Designing an antibody interface for the E6 protein of human papillomavirus 4

This site on the E6 protein of human papillomavirus 4 posed a problem of mixed chemistry. Aromatic and aliphatic side chains lay beside arginines and exposed loop backbone, so a binder had to cover nonpolar surface while finding partners for the charges and hydrogen-bonding groups it withdrew from water. All structures and binding effects described here were predicted by computation, and none was measured.

Target sequence: MADGRPATLDDFCRRFDISFFDLRLTCIFCSHTVDLADLALFYLKKLSLVFRGNCYYACCSECLRLSALFEQENYFQCSIKAVHLEEIAQKKIKEICIRCICCLRLLDIVEKLDLLYSDETCYLIRGLWRGYCRNCIRKQ

Starting antibody Fv: VH: QVQLQQWGAGLLKPSETLSLTCAVYGGSILVHFWSWIRQPPGKGLEWIGEINRGGSTNYNPSLKSRVTMSVDTSKNQFSLKVSSVTAADTAVYFCARDEYLGTYLKVWGKGTTVTVSS VL: QSVLTQPPSASGTPGQRVSISCSGSSSSVSLDNVWWYQQLPGTAPKLLIFDVDKRPSGVPDRFSGSKSGTSASLAISGLRSEDEADYYCAANDESTGSTVFGTGTKVTVL

The predicted pose of the binder on its target:
Amino acid sequence: MADGRPATLDDFCRRFDISFFDLRLTCIFCSHTVDLADLALFYLKKLSLVFRGNCYYACCSECLRLSALFEQENYFQCSIKAVHLEEIAQKKIKEICIRCICCLRLLDIVEKLDLLYSDETCYLIRGLWRGYCRNCIRKQ
Amino acid sequence: QVQLQQWGAGLLKPSETLSLTCAVYGGSILVHFWSWIRQPPGKGLEWIGEINRGGSTNYNPSLKSRVTMSVDTSKNQFSLKVSSVTAADTAVYFCARDEYLGTYLKVWGKGTTVTVSS
Amino acid sequence: QSVLTQPPSASGTPGQRVSISCSGSSSSVSLDNVWWYQQLPGTAPKLLIFDVDKRPSGVPDRFSGSKSGTSASLAISGLRSEDEADYYCAANDESTGSTVFGTGTKVTVL
Repeated sequence: MADGRPATLDDFCRRFDISFFDLRLTCIFCSHTVDLADLALFYLKKLSLVFRGNCYYACCSECLRLSALFEQENYFQCSIKAVHLEEIAQKKIKEICIRCICCLRLLDIVEKLDLLYSDETCYLIRGLWRGYCRNCIRKQ
Repeated sequence: QVQLQQWGAGLLKPSETLSLTCAVYGGSILVHFWSWIRQPPGKGLEWIGEINRGGSTNYNPSLKSRVTMSVDTSKNQFSLKVSSVTAADTAVYFCARDEYLGTYLKVWGKGTTVTVSS
Repeated sequence: QSVLTQPPSASGTPGQRVSISCSGSSSSVSLDNVWWYQQLPGTAPKLLIFDVDKRPSGVPDRFSGSKSGTSASLAISGLRSEDEADYYCAANDESTGSTVFGTGTKVTVL
């Protein structure tokens, strides 16, 4: 039995035969309906739906930032300089999943290379690597 | 560490409304579900319901018609009301918080004894 | 209403192993994520086991959990007098979204 609950928005839409534009999903934390822009961001960030109380939930962008802050405060494991990341993870940088520490967006390959070449700090939080994305990094 | 402090009226007459409040210290209510659980004297635990900061609730079906939960985010508090109480509602009432993105209750208050006179 | 059934009591002498079963009356109550509490007299429940067999930090390794078929089990090895308490399993009812507690087991140390 390989069938389970859908974990992503596209699996959800496919399983229940619903157009993305017709989705009405509630945020797991604030209970507001997640608007289409935030659902699109949820999809682009490749985030997983939460099944709770016999209902499916997504998460709006504001509650994602609150969750990122909570995870940083409560699930921080360690930090390292990016030059050491490939050795510790035993993978090339392009194969290492890194999310933004502030907004949880997946870093693209250019952002990952920027971390490496600028020797920025990477953080292990809740079992996953984090770094600043281009939209959240502070300039000098 | 997160701590839960709870309070409310401990002695009620039949038909009154039970009202309890739980305050959250050392953490926020923003990314969790918060539950109430009760335990009659000498008996087991009974889950009453849960609420998130947005006001979404899940109630025990056997109690749903009499139970209302609410949240006050400005005070970092959540509350329980049970209407039309009887002696069967006599119990120790606990508030509790789930684990982040989990379904199990990890952090518990110390309990509040509520007695409904016969 | 969904019920998680436990034996009402269990006993052992210091150093022995005690097991407590937890079984559901309904297929809607999943034991795939069962969790367990210890409740000492006059106190709130304390989490012992989550996700079937995982221990939170600070829980001794003599507490262990398992699942087989439609039943879950909590085992206490090396029984000590401070283990005398009530023990509850818990799980979610998938049909209602509710949390269901087991009927409870009083462990007595002889």

Numbering ran sequentially along each chain, without an antibody numbering scheme. At the outset, heavy-chain E50 and D98 formed salt bridges with target R52, while heavy-chain F33 rested against that arginine and target I28. Heavy-chain V31 covered target F29 and F70, heavy-chain Y100 lay beside the latter, and light-chain E94 paired with target R5. Each trial altered the parent sequence, meaning the best design up to that point.

In trial 1, the heavy-chain V31L+Y100V variant made a weaker predicted interaction than the parent sequence. Leucine added a contact with target L66. Valine settled against target I28 and F29, giving up the tyrosine's packing with target F70, E71, Y75 and R126 and its hydrogen bond to E71. Losing that broad aromatic contact seemed the likelier cost.

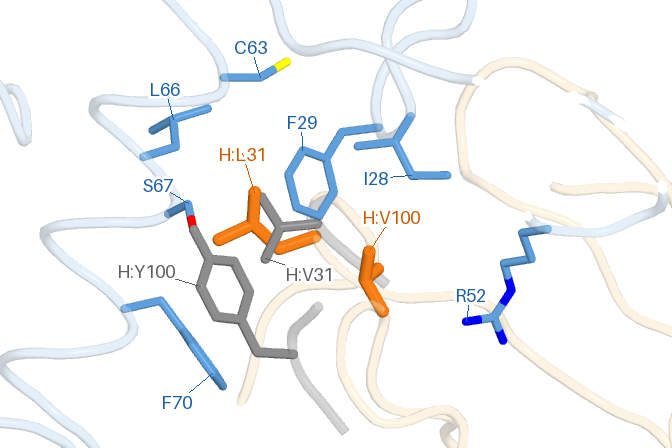
Heavy-chain V31L+Y100V near target I28, F29 and F70, with the old binder laid onto the new pose, old side chains gray, new ones orange and target residues blue. Dashes in these pictures mark polar contacts in a single prediction; the text goes by what most predictions agree on, which may be fewer bonds.

Under heavy-chain G54W+T103E, in trial 2, predicted affinity fell steeply. The glycine had shared a backbone hydrogen bond with target F29, and the threonine had grazed target R52. No reliable pose emerged, so crowding by tryptophan remained only a plausible explanation.

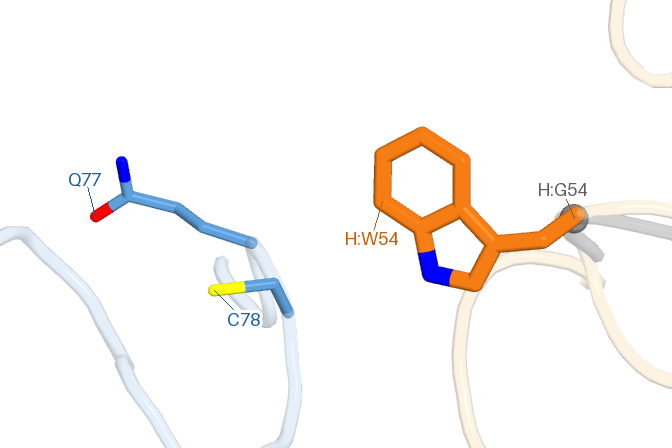
Heavy-chain G54W with target Q77 and C78, the old binder laid onto the new pose.

According to the model, heavy-chain H32I+R53S probably lowered affinity in trial 3. Isoleucine kept the histidine's contact with target F70, while serine traded packing against target C30 for a hydrogen bond to the target F29 backbone. Nearby, heavy-chain S56 lost its hydrogen bonding to target S31, suggesting a less well seated CDR-H2 loop.

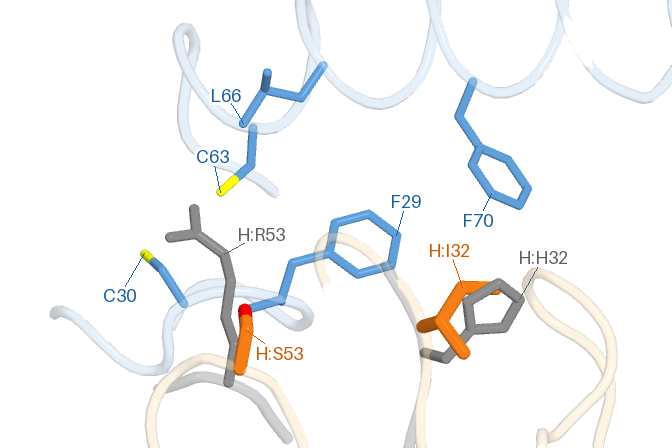
Heavy-chain H32I+R53S beside target F29, C30 and F70.

The prediction for trial 4 placed heavy-chain R53L+G102Q about level with the parent sequence, which was retained. Leucine gave up the arginine's contact with target C30 and only brushed F29. Glutamine preserved the glycine's backbone hydrogen bond to target R52, suggesting room for a side chain there.

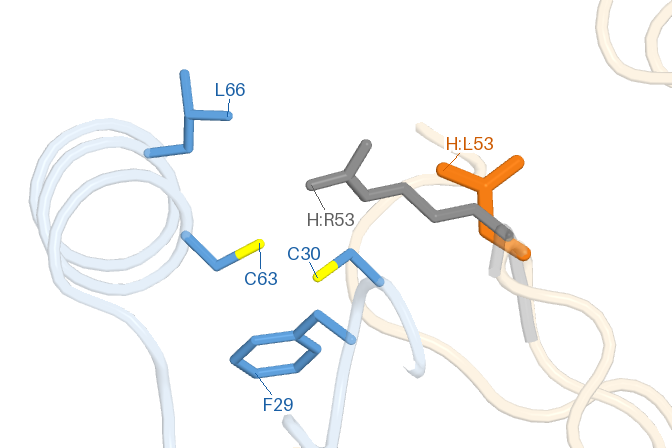
Heavy-chain R53L beside target F29 and C30.

In trial 5, heavy-chain F33E + light-chain S95L was a large predicted loss for binding. The phenylalanine had lain against target I28 and R52, and the serine backbone had bonded to target N54. The variant could not be placed with confidence, although a carboxylate would be a poor substitute for a ring against isoleucine.

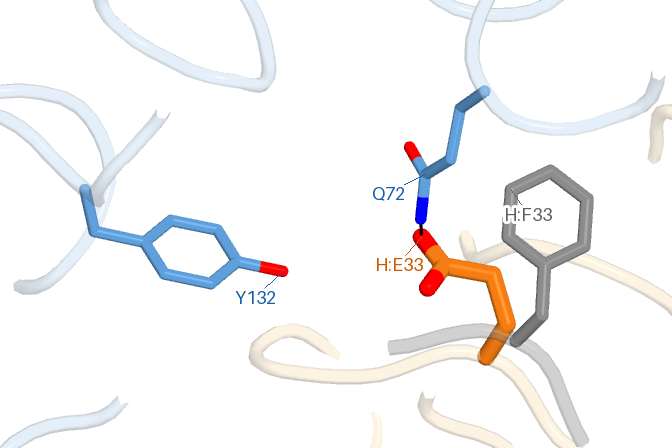
Heavy-chain F33E with target Q72 and Y132, the old binder laid onto the new pose.

For heavy-chain G102E+T103Y, in trial 6, the direction of predicted binding was upward. Where threonine had scarcely reached target R52, tyrosine packed against it and hydrogen-bonded to the target F51 backbone. Glutamate kept the backbone bond to target R52, and heavy-chain R53 and L101 gained contact with target F29. Tyrosine plausibly suited this strand by offering both a flat ring and a hydroxyl, although the changes were not separated. Both entered the parent sequence.

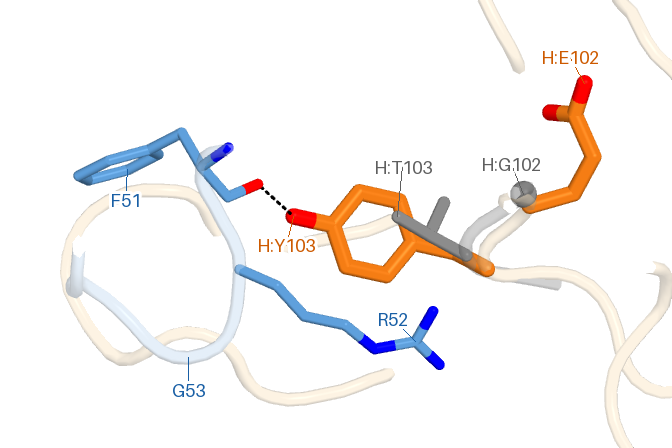
Heavy-chain G102E+T103Y beside target F51, R52 and G53.

The modelled interaction of the heavy-chain E50Q+N52M variant lost strength in trial 7. Glutamine reduced the salt bridge with target R52 to a hydrogen bond. Methionine replaced the asparagine's hydrogen bonds to target S31 and the I28 backbone with packing against I28 and F29. Added nonpolar contact apparently did not repay the polar losses.

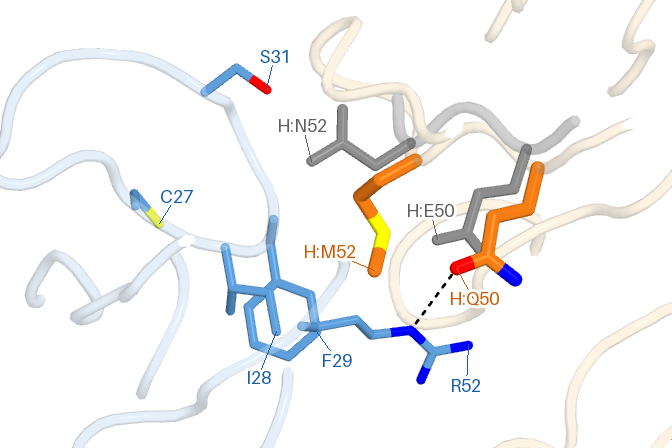
Heavy-chain E50Q+N52M beside target I28, S31 and R52.

Under heavy-chain L30Y+G54V, in trial 8, computed affinity moved downward. Tyrosine met target L66 as leucine had, while valine touched target C30 without the glycine's backbone bond to F29. Heavy-chain F33 and N52 lost their packing and hydrogen bond, respectively, with target I28, perhaps because the branched valine shifted the loop.

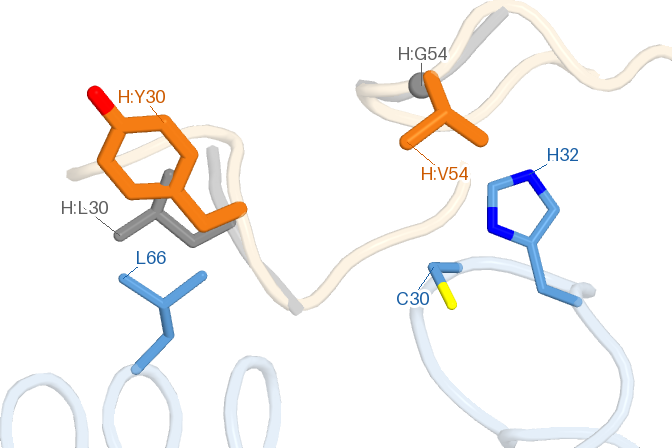
Heavy-chain L30Y+G54V near target C30, H32 and L66, the old binder laid onto the new pose.

In trial 9, the model indicated that heavy-chain F33Y+S56F lowered affinity sharply. The changes added a hydroxyl to the ring facing target I28 and R52, and put a bulky ring where serine had bonded to target S31. Without a dependable pose, neither could be singled out.

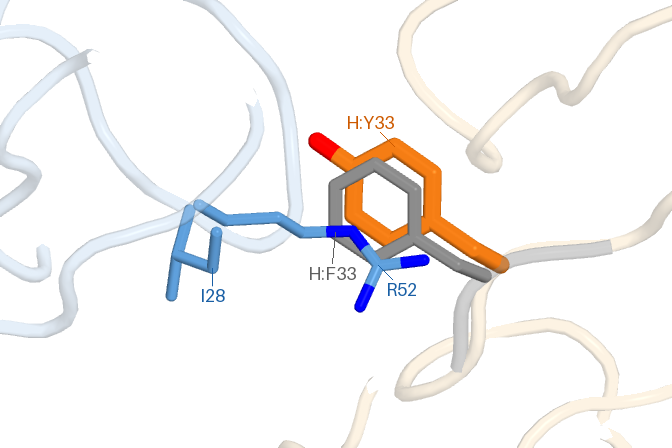
Heavy-chain F33Y beside target I28 and R52.

The prediction for trial 10 put heavy-chain F33A+G54Q far below the parent sequence. Alanine removed the ring that had covered target I28 and R52, and glutamine replaced the flexible glycine next to target F29. Either could have unsettled the interface, but the pose was too uncertain to tell.

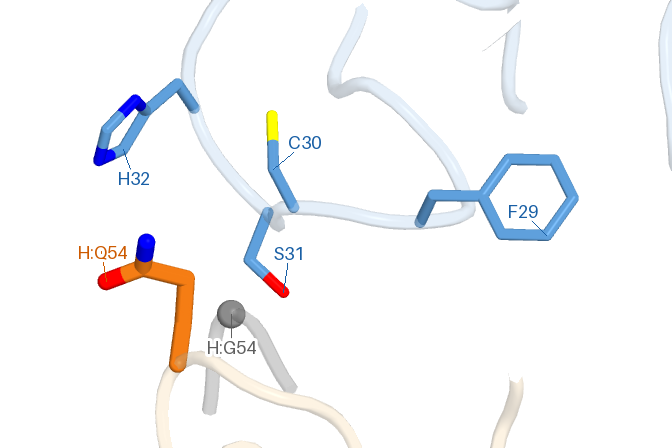
Heavy-chain G54Q near target F29, C30 and S31.

In trial 11, heavy-chain S56M + light-chain G97T was a predicted loss for binding. Threonine turned a marginal contact into packing along target F51, R52 and G53, with a hydrogen bond to the N54 backbone. Methionine reached target Y57 but gave up the serine's bond to S31, and heavy-chain G54 lost its bond to target F29. Disturbing CDR-H2 may have outweighed the new contacts.

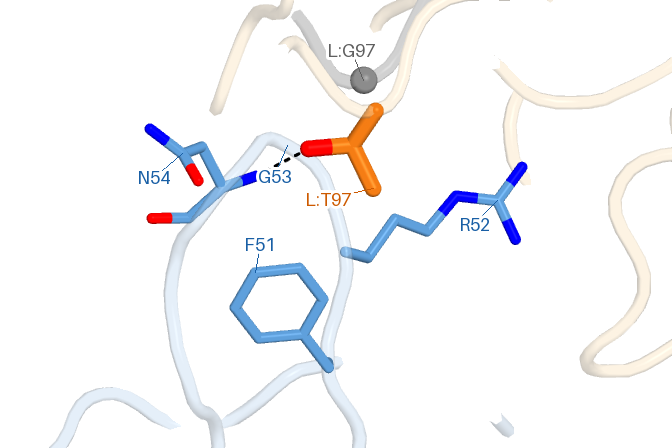
Light-chain G97T beside target F51, R52, G53 and N54.

The heavy-chain R53H + light-chain E94Q variant of trial 12 interacted more weakly than the parent sequence in the model. Histidine retained the packing with target F29 and C30, whereas neutral glutamine lost the salt bridge to target R5 and made only glancing contacts. The missing charge pair offered one explanation, and a lost bond between heavy-chain S56 and target S31 another.

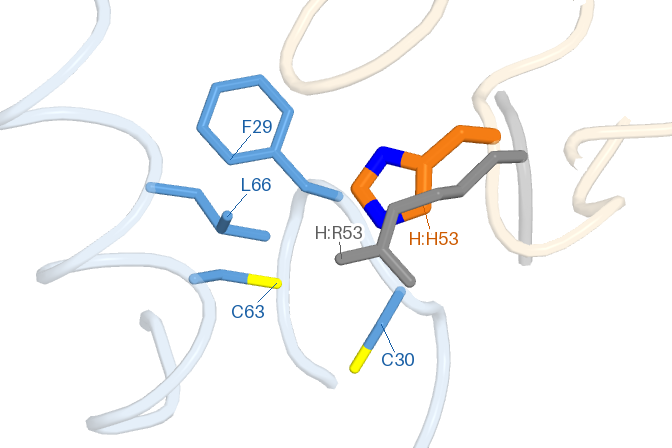
Heavy-chain R53H beside target F29 and C30.

Under heavy-chain R53H+Y103T, in trial 13, expected affinity declined. Threonine still touched target R52 but lacked the tyrosine's bond to the F51 backbone. Histidine added a bond to the target F29 backbone, while heavy-chain S56 again released target S31. The result was consistent with a useful tyrosine, though the histidine could also have contributed.

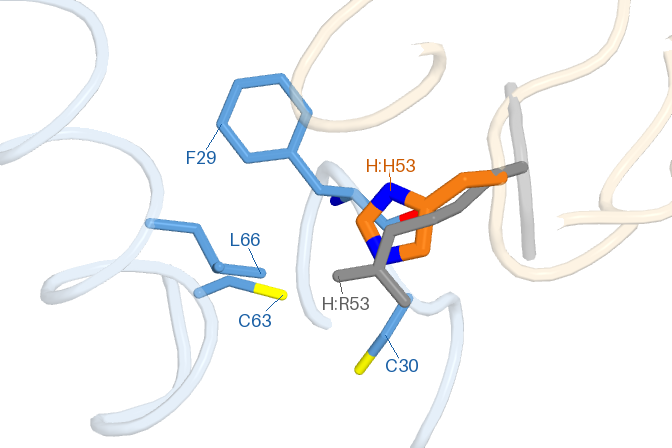
Heavy-chain R53H with target F29, C30, C63 and L66.

By the model's estimate, heavy-chain E102G+Y103P greatly lowered affinity in trial 14, and no trustworthy pose was found. Glycine had been accommodated in the starting design, so suspicion fell on proline, which removed the tyrosine facing target F51 and R52 and would have constrained the loop backbone.

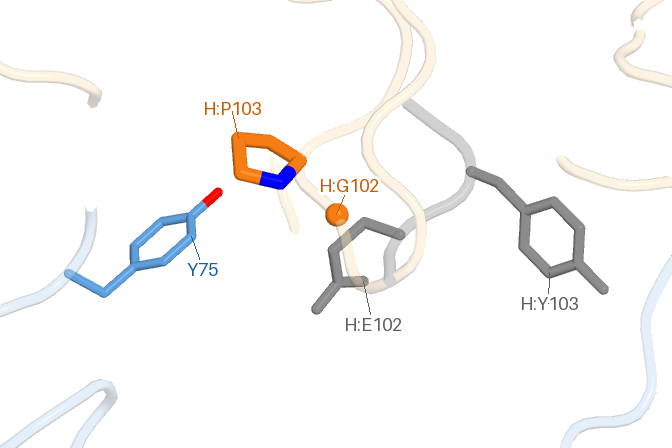
Heavy-chain E102G+Y103P with target Y75, the old binder laid onto the new pose.

The prediction for trial 15 placed heavy-chain R53H+Y100F below the parent sequence. Phenylalanine packed more widely, adding target F29 and S67, but had no hydroxyl to bond with target E71. Histidine again bonded to the target F29 backbone, while heavy-chain Y103 lost its bond to target F51. Since every variant containing this histidine fared worse, the cost of the missing hydroxyl remained uncertain.

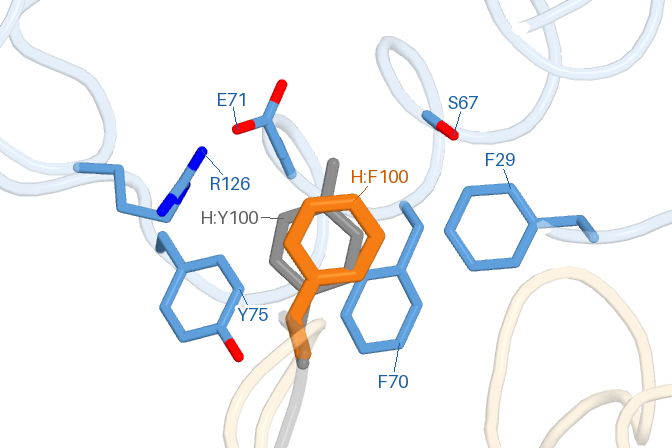
Heavy-chain Y100F among target F70, E71, Y75 and R126.

In trial 16, heavy-chain V31F + light-chain D53N was a predicted gain for binding. Phenylalanine kept the valine's contacts with target F29 and F70 and extended along the helix to L66 and S67. Heavy-chain L30 lost contact with target L66, and heavy-chain G54 its bond to target F29. The light-chain position had no stable contact before or after, so fuller coverage of the hydrophobic patch seemed the likelier cause. Both changes were carried forward.

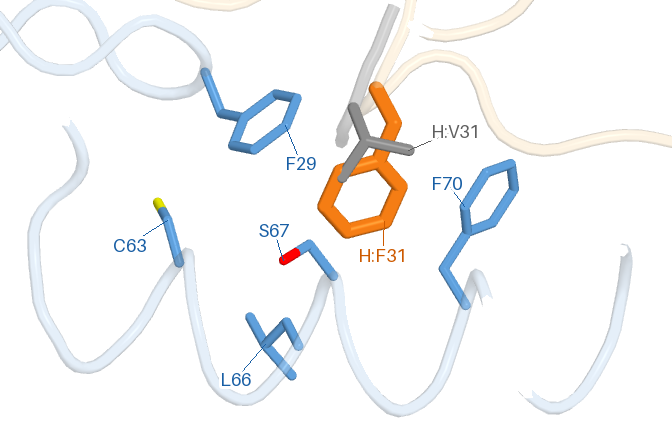
Heavy-chain V31F beside target F29, L66, S67 and F70.

For heavy-chain K106D + light-chain S28K, in trial 17, predicted binding moved slightly upward. Neither position touched the target consistently before or after. Heavy-chain E99 gained packing against target Y75, but the contacts did not clearly explain the improvement. Both changes were kept.

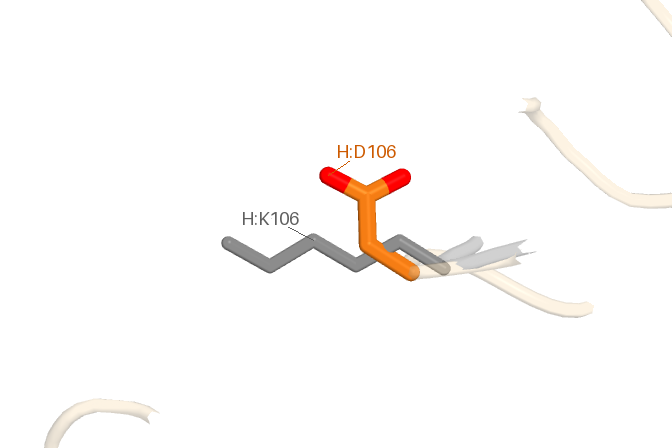
Heavy-chain K106D, with no target residue close enough to be drawn.

The best design therefore combined heavy-chain V31F+G102E+T103Y+K106D with light-chain S28K+D53N. It was predicted to bind far better than the starting antibody, through a confidently modelled interface.

Final sequence: VH: QVQLQQWGAGLLKPSETLSLTCAVYGGSILFHFWSWIRQPPGKGLEWIGEINRGGSTNYNPSLKSRVTMSVDTSKNQFSLKVSSVTAADTAVYFCARDEYLEYYLDVWGKGTTVTVSS VL: QSVLTQPPSASGTPGQRVSISCSGSSSKVSLDNVWWYQQLPGTAPKLLIFDVNKRPSGVPDRFSGSKSGTSASLAISGLRSEDEADYYCAANDESTGSTVFGTGTKVTVL

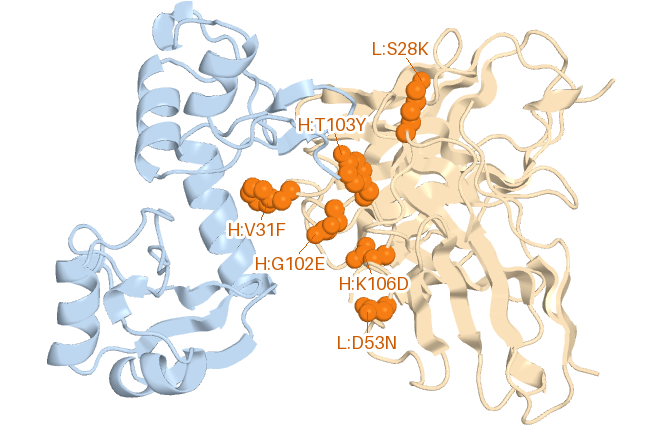
The whole final complex, with the target pale blue, the binder pale orange and side chains that differ from the start shown as orange spheres.

Taken together, the predictions favored an interface carried mainly by the heavy chain. Target R52 was best served by acids at heavy-chain 50 and 98, phenylalanine at heavy-chain 33 and tyrosine at heavy-chain 103, which also bonded to the neighbouring target backbone. The patch around target F29, L66 and F70 favored aromatic cover from heavy-chain F31 and Y100, the latter also bonding to target E71. Small polar side chains at heavy-chain 52 and 56 suited target S31, and glutamate at light-chain 94 complemented target R5. Heavy-chain 102, which acted through its backbone, accepted several residues.

The predictions disfavored variants that replaced heavy-chain F33 or G54, enlarged heavy-chain S56, shrank heavy-chain Y100, put histidine at heavy-chain 53 or proline at heavy-chain 103, or neutralized the acids at heavy-chain 50 or light-chain 94. Because changes came in pairs, these individual preferences remained inferences. Their common theme was that added packing was favored when the salt bridges and side-chain hydrogen bonds around it survived.